# A minibinder against NADH-quinone oxidoreductase subunit E

The surface covered by the binder had two parts: an extended stretch early in the target's chain, and a cluster of short helices and loops further along. The target was NADH-quinone oxidoreductase subunit E from Phyllobacteriaceae, and the 94-residue binder met it with a helix and a small sheet. All structures and binding effects here were computed, and none was measured.

Target sequence: MSDVAAPVVETKPTTDRAQKPAAEPTTIAPEDFRKPSAIAKPAEADDLKLISGVGPRIEGVLHSLGIYTFAQIAEWQAPEIAWVDDYLNFRGRVARDNWIAQAGALADGGLEEYQRRFGKSPR

Starting design: QREREEERRREERRRAFLRMFQRMYREYRRELRRLGRGGEELRRFLMIYTVERRDGYIVLFTDRRRRRIYYITLDREGLREFERELREFLRRLQ

Structure prediction before any mutation:
Amino acid sequence: MSDVAAPVVETKPTTDRAQKPAAEPTTIAPEDFRKPSAIAKPAEADDLKLISGVGPRIEGVLHSLGIYTFAQIAEWQAPEIAWVDDYLNFRGRVARDNWIAQAGALADGGLEEYQRRFGKSPR
Amino acid sequence: QREREEERRREERRRAFLRMFQRMYREYRRELRRLGRGGEELRRFLMIYTVERRDGYIVLFTDRRRRRIYYITLDREGLREFERELREFLRRLQ
Repeated sequence: MSDVAAPVVETKPTTDRAQKPAAEPTTIAPEDFRKPSAIAKPAEADDLKLISGVGPRIEGVLHSLGIYTFAQIAEWQAPEIAWVDDYLNFRGRVARDNWIAQAGALADGGLEEYQRRFGKSPR
Repeated sequence: QREREEERRREERRRAFLRMFQRMYREYRRELRRLGRGGEELRRFLMIYTVERRDGYIVLFTDRRRRRIYYITLDREGLREFERELREFLRRLQ
């Protein structure tokens, strides 16, 4: 079986059509840190303390920032993670304590999903 | 076709990110040695973390002296390769 009649695809560099710049790592400075989007307090806020590393005091601070749900935390990108770490003087703790993945599991399927991913119950 | 080119670009970004970390790591290590300080103090200036998300992974490293954060988004395969290469780099510096 021979190659198809349009082997042109293999001889043409496909990168010429992409408007994507050359791959470079992203750098953010403190002025580029981004405060997470806030929401009004929902009727049924999530129990953020189910995230290992989030206690009652930290939950209170998150509430004061308008953070009430696992879905909110699960959406944080590097600029938001940096902002929250800086605000709480955590020095990388949000990433170290794996807040994003825990919040994602809880948002996706509650305690059952959390146990499936982490092999234990948060309580 | 197009997916192959995107995979190549992701690999290129991953390698560039690793090289940047390696360069900064060596720079700090050299400076600390010139000042007579141990390599363990390096961790107070340059730390690396992995953040798992629904749509992949973020690898972050923080440069506390320059007050900069560098990051890259990787899929699972890219993260495995990054971690393997990072472990090899650190092992060779012992």

Each new design was made from the best one so far, the working design, and compared with it.

## R53I

We began on the binder's first strand, where R53 hydrogen-bonded to the target backbone at A74, E75 and W76. Replacing it with isoleucine was predicted to destabilize the complex severely, and no reliable pose emerged. Isoleucine's side chain cannot donate hydrogen bonds, which probably left that backbone without a partner.

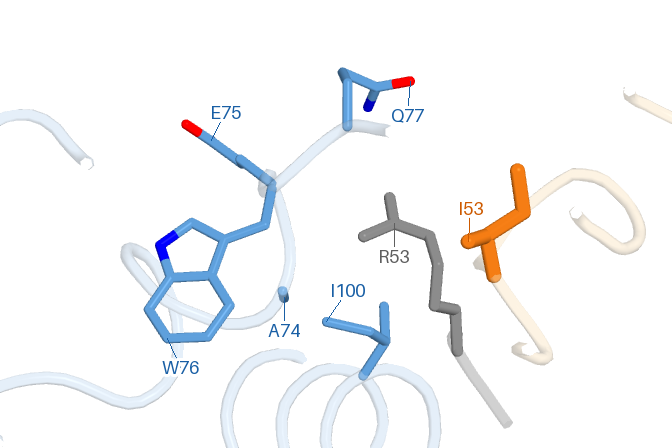
R53I near target A74, E75 and W76, with the old side chain gray, the new one orange and target residues blue. Each close-up shows one of several predicted models, with close polar atoms joined by dashes; a bond that most other predictions lack is treated as absent in the text.

## V51L

On the same strand, V51 nestled against target I81, A95 and I100. With leucine there, the design ranked far worse and could not be placed with confidence. The patch may have been too tight for a longer side chain, and leucine also favors strands less than valine does.

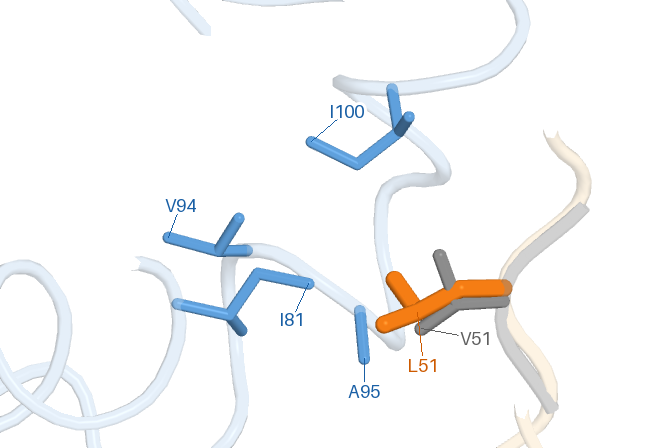
V51L laid onto the earlier pose, with target I81, A95 and I100.

## R54K and I69E

The binder's loop residue R54 formed a salt bridge with target D108. On the third strand, I69 paired backbones with target I28 and rested against I28, F33 and A82. Changing both was predicted to destabilize the complex greatly, leaving no credible pose. A charge among hydrophobic neighbors was a plausible cause, although the lysine may have contributed.

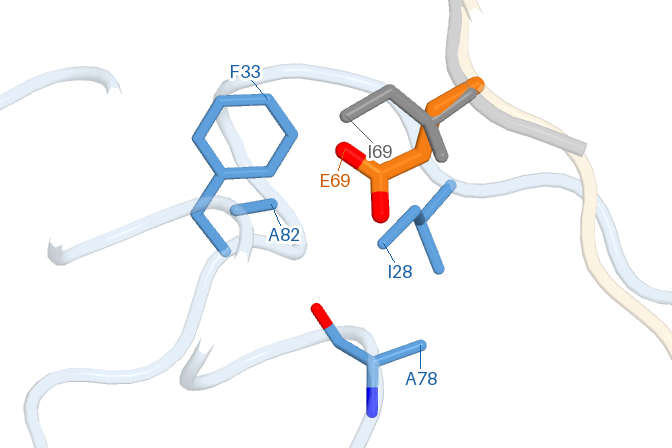
I69E laid onto the earlier pose, with target I28, F33 and A82.

## R9K and R54Q

R9, on the binder's first helix, only grazed target A23, while R54 held the salt bridge. This pair ranked far worse. The binder shifted, K9 found no lasting partner, and binder R64 left target R91. Q54 still hydrogen-bonded to D108, but the missing charge may have mattered.

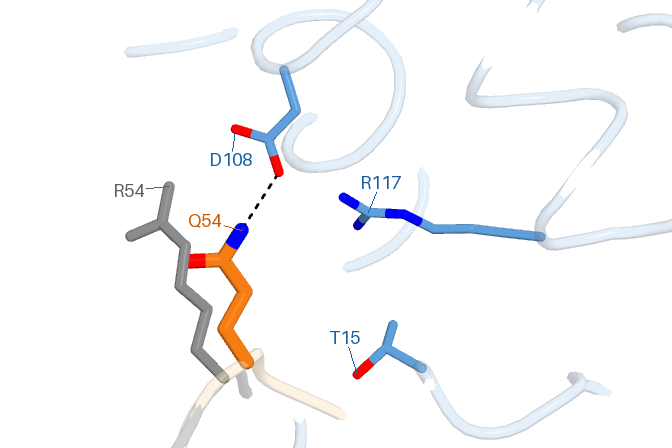
R54Q with the old binder laid onto the new pose, near target D108 and R117.

## R53Q

Here glutamine replaced the arginine that bound the target backbone from A74 to W76. The design ranked worse. In a shifted pose, Q53 hydrogen-bonded to target Q77 instead, suggesting that a shorter, neutral donor could not stand in for arginine.

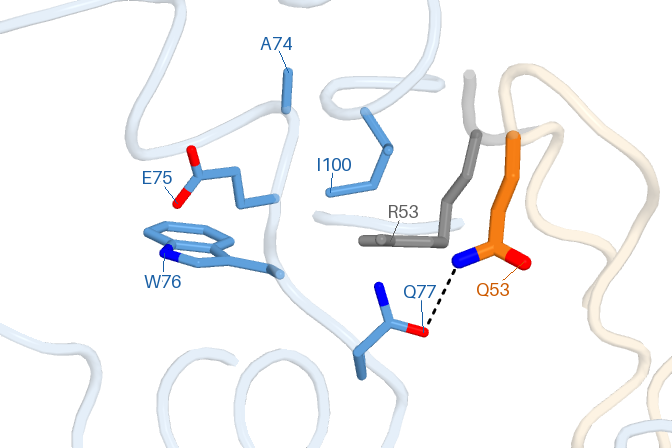
R53Q beside target A74, E75, W76 and Q77.

## R67T

R67, on the binder's third strand, lay against target P30. Threonine was predicted to destabilize the complex sharply, and the model settled on no dependable pose. Arginine's long stem may have provided a reach that threonine lacked.

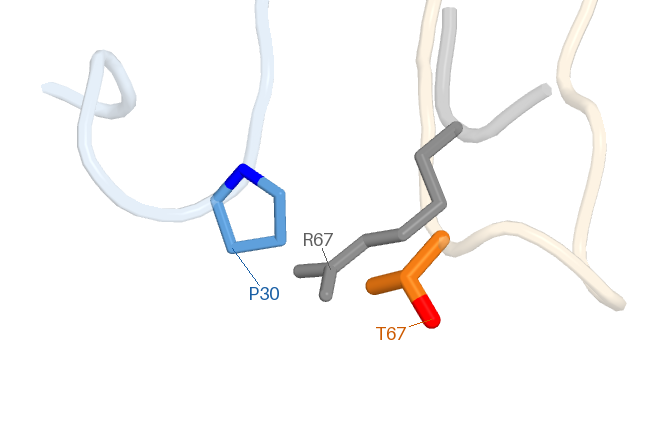
R67T beside target P30.

## E52A and R54E

Binder E52 leaned on target A101, and R54 paired with D108. The double mutation ranked far worse, with no trustworthy pose. Glutamate facing aspartate would be expected to repel, but the loss of E52's packing could also have counted.

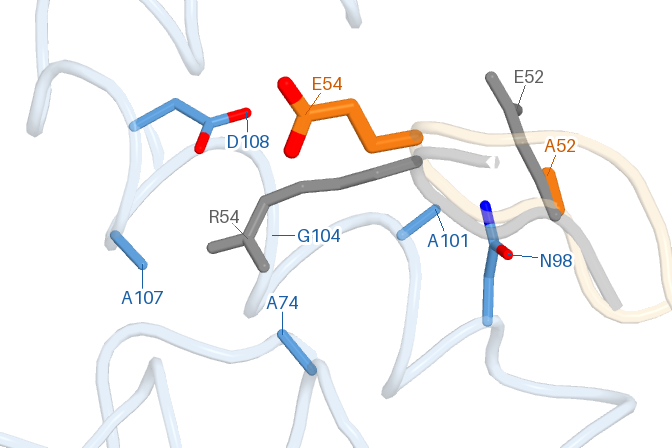
E52A and R54E laid onto the earlier pose, with target A101 and D108.

## E5D

E5, in the binder's first helix, had no persistent contact with the target. Aspartate left the ranking essentially unchanged. It made no lasting contact either, as one might expect of a conservative swap outside the interface.

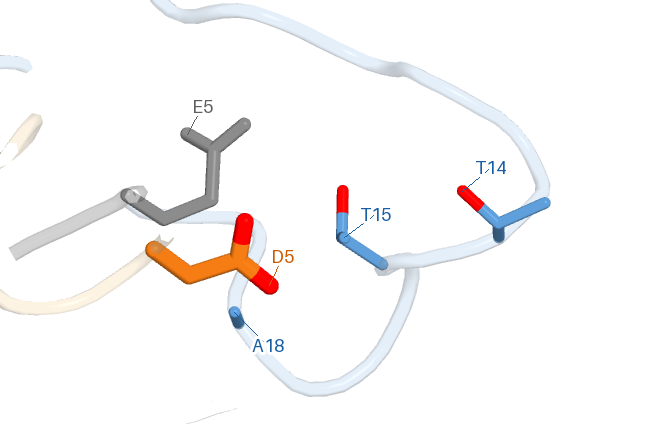
E5D with target T14, T15 and A18.

## R9Y and R67I

Binder R9 brushed target A23, and R67 covered P30. Together, tyrosine and isoleucine were predicted to destabilize the complex badly, and no convincing pose was found. The result echoed R67T, though the tyrosine's share was unknown.

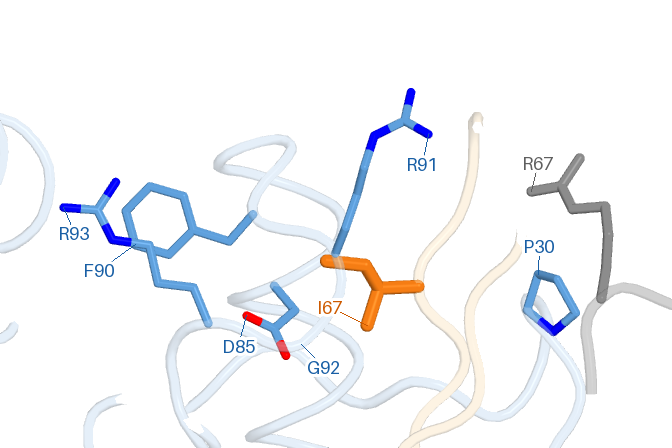
R67I laid onto the earlier pose, near target P30, D85 and R91.

## R67G

Glycine removed the binder side chain resting on target P30 altogether. This design ranked far worse and also lacked a reliable pose. Lost packing and a floppier strand were possible causes, though one proline contact hardly explained such sensitivity at this position.

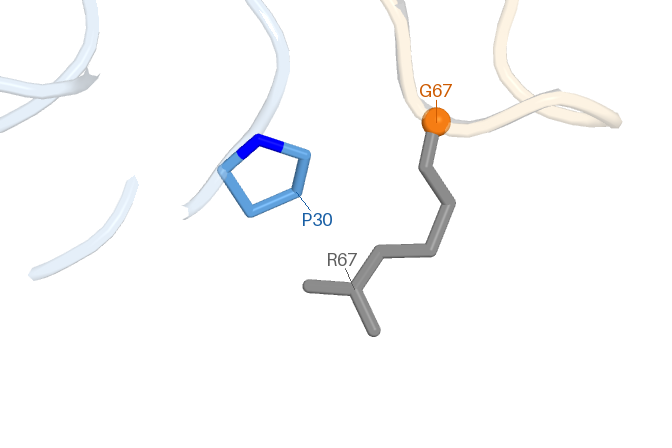
R67G beside target P30.

## R9T

This time binder R9, with its glancing touch on target A23, was changed alone. The design ranked about level with the working design. The pose moved and T9 had no steady partner, so this arginine seemed dispensable. That cast suspicion on R54Q and R67I in the earlier pairs, without proving either responsible.

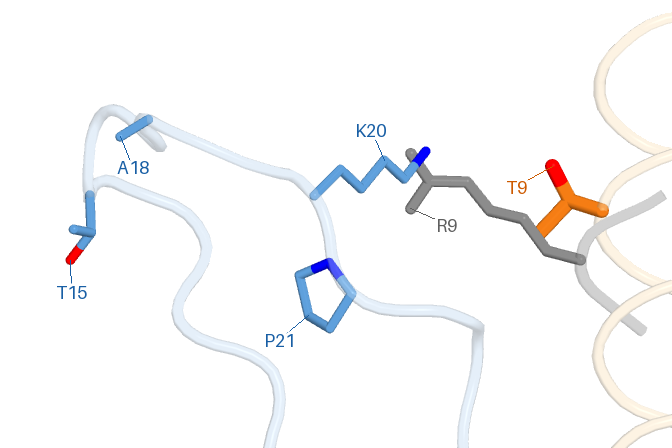
R9T with target A18, K20 and P21.

## Y49F

On the binder's first strand, Y49 lay over target G92, A95 and R96 and hydrogen-bonded to the backbone of R91. Removing its hydroxyl was predicted to stabilize the complex, and this became the working design. F49 kept the packing without the hydrogen bond, while the pose shifted and binder R53 let go of target A74. Perhaps the ring did the useful work and settled better untethered, but the contacts alone did not explain the gain.

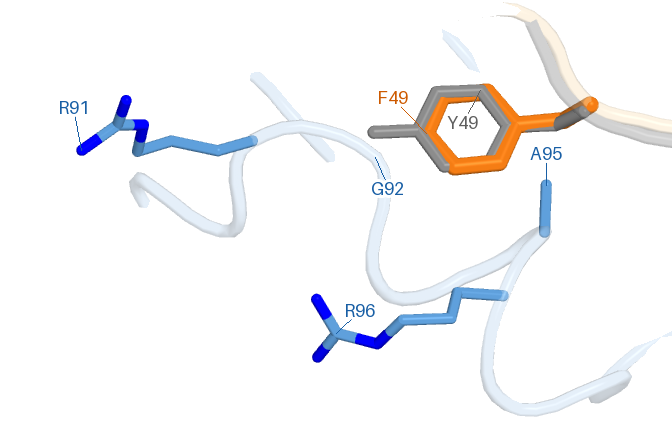
Y49F against target R91, G92, A95 and R96.

## I69V and Y70H

Binder I69 paired with the backbone of target I28 and touched I28, F33 and A82, while Y70 rested on T27. The new design ranked far better, and both mutations joined Y49F in the working design.

V69 kept the backbone pairing and the packing on I28 and F33, giving up A82. H70 stayed against T27 and added a hydrogen bond to it, and binder E52 gained a salt bridge with target R117. Smaller side chains may have let the strands seat more closely, but neither mutation was tested alone.

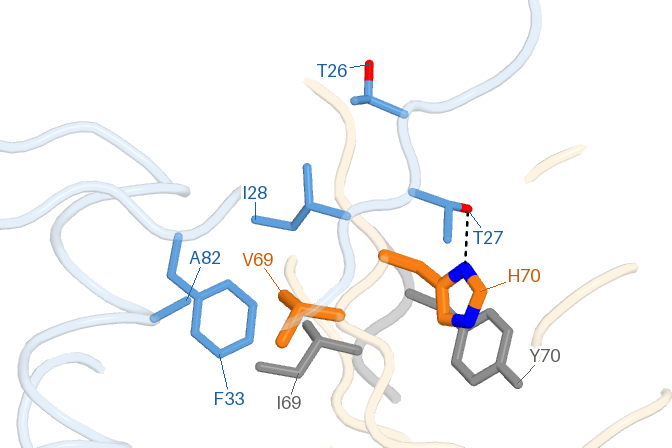
I69V and Y70H with target T27, I28, F33 and A82.

## R54L and I58L

Binder R54 still bridged to target D108, and I58, on the second strand, scarcely reached A78. Two leucines were predicted to destabilize the complex. L58 now packed against A78, but L54 merely skimmed target R17, and binder V51 and E52 lost their packing on I81 and A101, respectively. Losing the salt bridge may have loosened the neighboring strand.

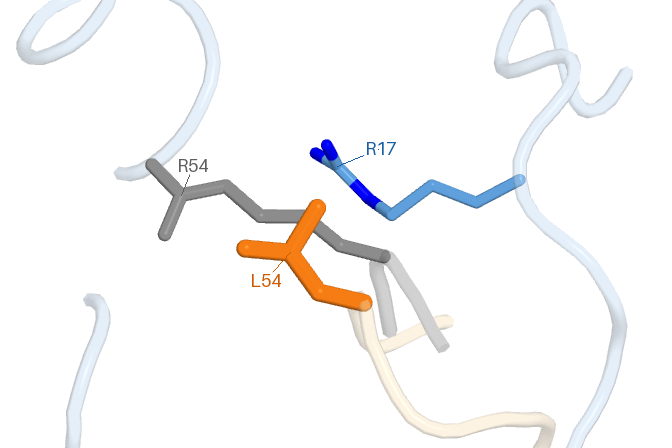
R54L with the old binder laid onto the new pose, near target R17.

## F17A and R68V

F17, on the binder's first helix, sat against target P25, and R68 lay along T27 and A29. Shortening both gave a design that ranked far worse and had no confident placement. Each mutation probably reduced coverage of the target's extended stretch, and their effects could not be separated.

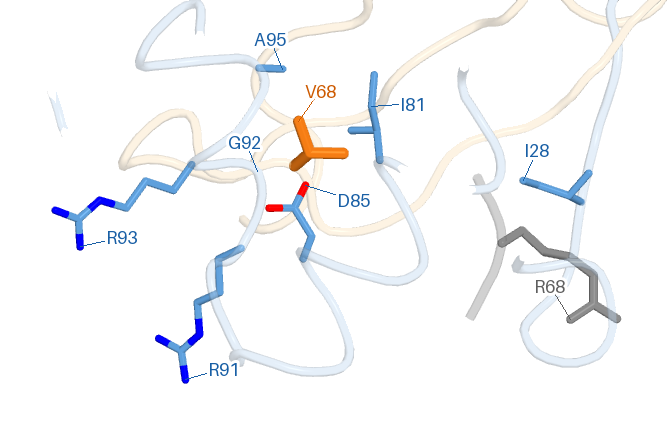
R68V laid onto the earlier pose, with target I28, I81 and D85.

## R53Y and L60M

By now binder R53 hydrogen-bonded only to the backbone of target W76, and L60, on the second strand, lightly touched A78 and I81. This combination ranked worse. Y53 kept the W76 bond and packed against target R17 and I100, and M60 packed on A78 and I81, but binder E52 lost its salt bridge to R117. The added bulk may have disturbed that pairing.

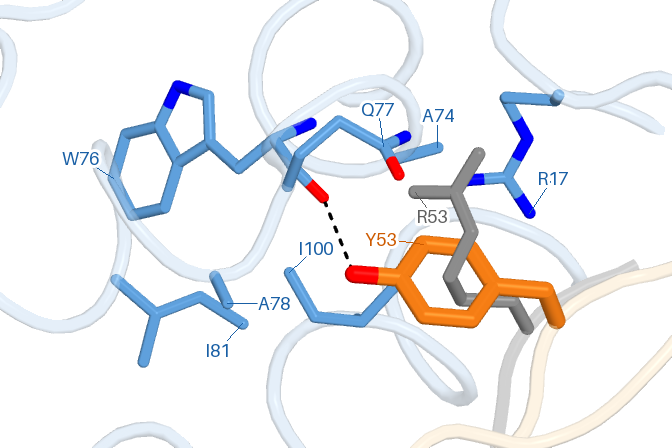
R53Y with target R17, W76 and I100.

## F49H and R68Q

Binder F49 covered target G92, A95 and R96, and R68 touched T27 and A29. The pair was predicted neither to stabilize nor to destabilize the complex appreciably, so the working design stayed. In a shifted pose, H49 kept A95 and R96, Q68 kept T27, and binder L60 settled onto A78. A ring and a long polar side chain apparently sufficed, unless opposing effects canceled.

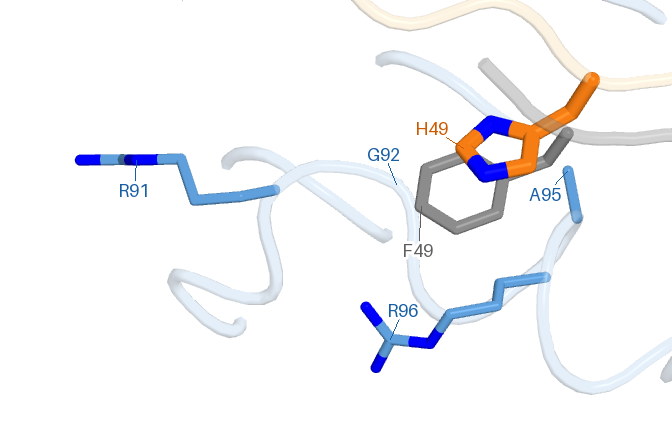
F49H against target G92, A95 and R96.

## The final design

The best design overall carried Y49F, I69V and Y70H. It ranked far better than the start, and its interface was predicted with confidence.

Final sequence: QREREEERRREERRRAFLRMFQRMYREYRRELRRLGRGGEELRRFLMIFTVERRDGYIVLFTDRRRRRVHYITLDREGLREFERELREFLRRLQ

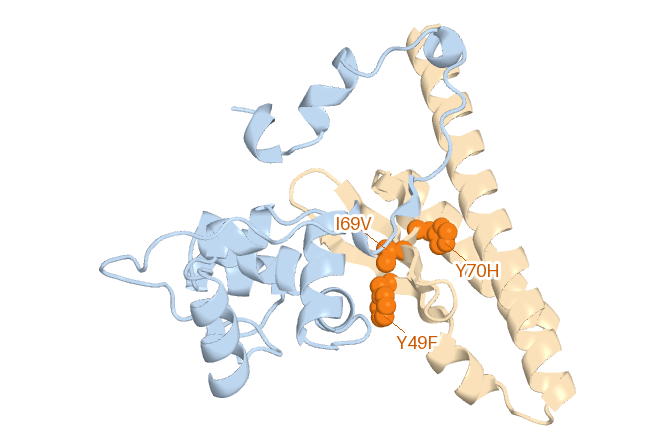
The whole final complex, with the target pale blue, the binder pale orange and the side chains that differ from the start as orange spheres.

## What this target wanted from a binder

Along the target's extended stretch, the predictions favored strand pairing, with binder V69 and Y71 bonding to the backbones of I28 and T26. They favored a compact hydrophobic residue at binder position 69 together with histidine at 70, facing target T27. Binder F17 and I72 covered target P25, and R67 covered P30, while position 68 tolerated glutamine in one pairing.

On the target's helical side, they favored an aromatic ring at binder position 49, phenylalanine over tyrosine, and valine at 51 against I81, A95 and I100. Polar anchors lay alongside: binder E52 to target R117, R53 to the W76 backbone, and R54 to D108. Binder positions 5 and 9 mattered little in the single mutations tried.

The predictions argued against leucine at binder position 51 and against replacing R53 or R67. On the less certain evidence of paired mutations, they also disfavored replacing R54, putting a charge at 69, or shortening F17 and R68 together.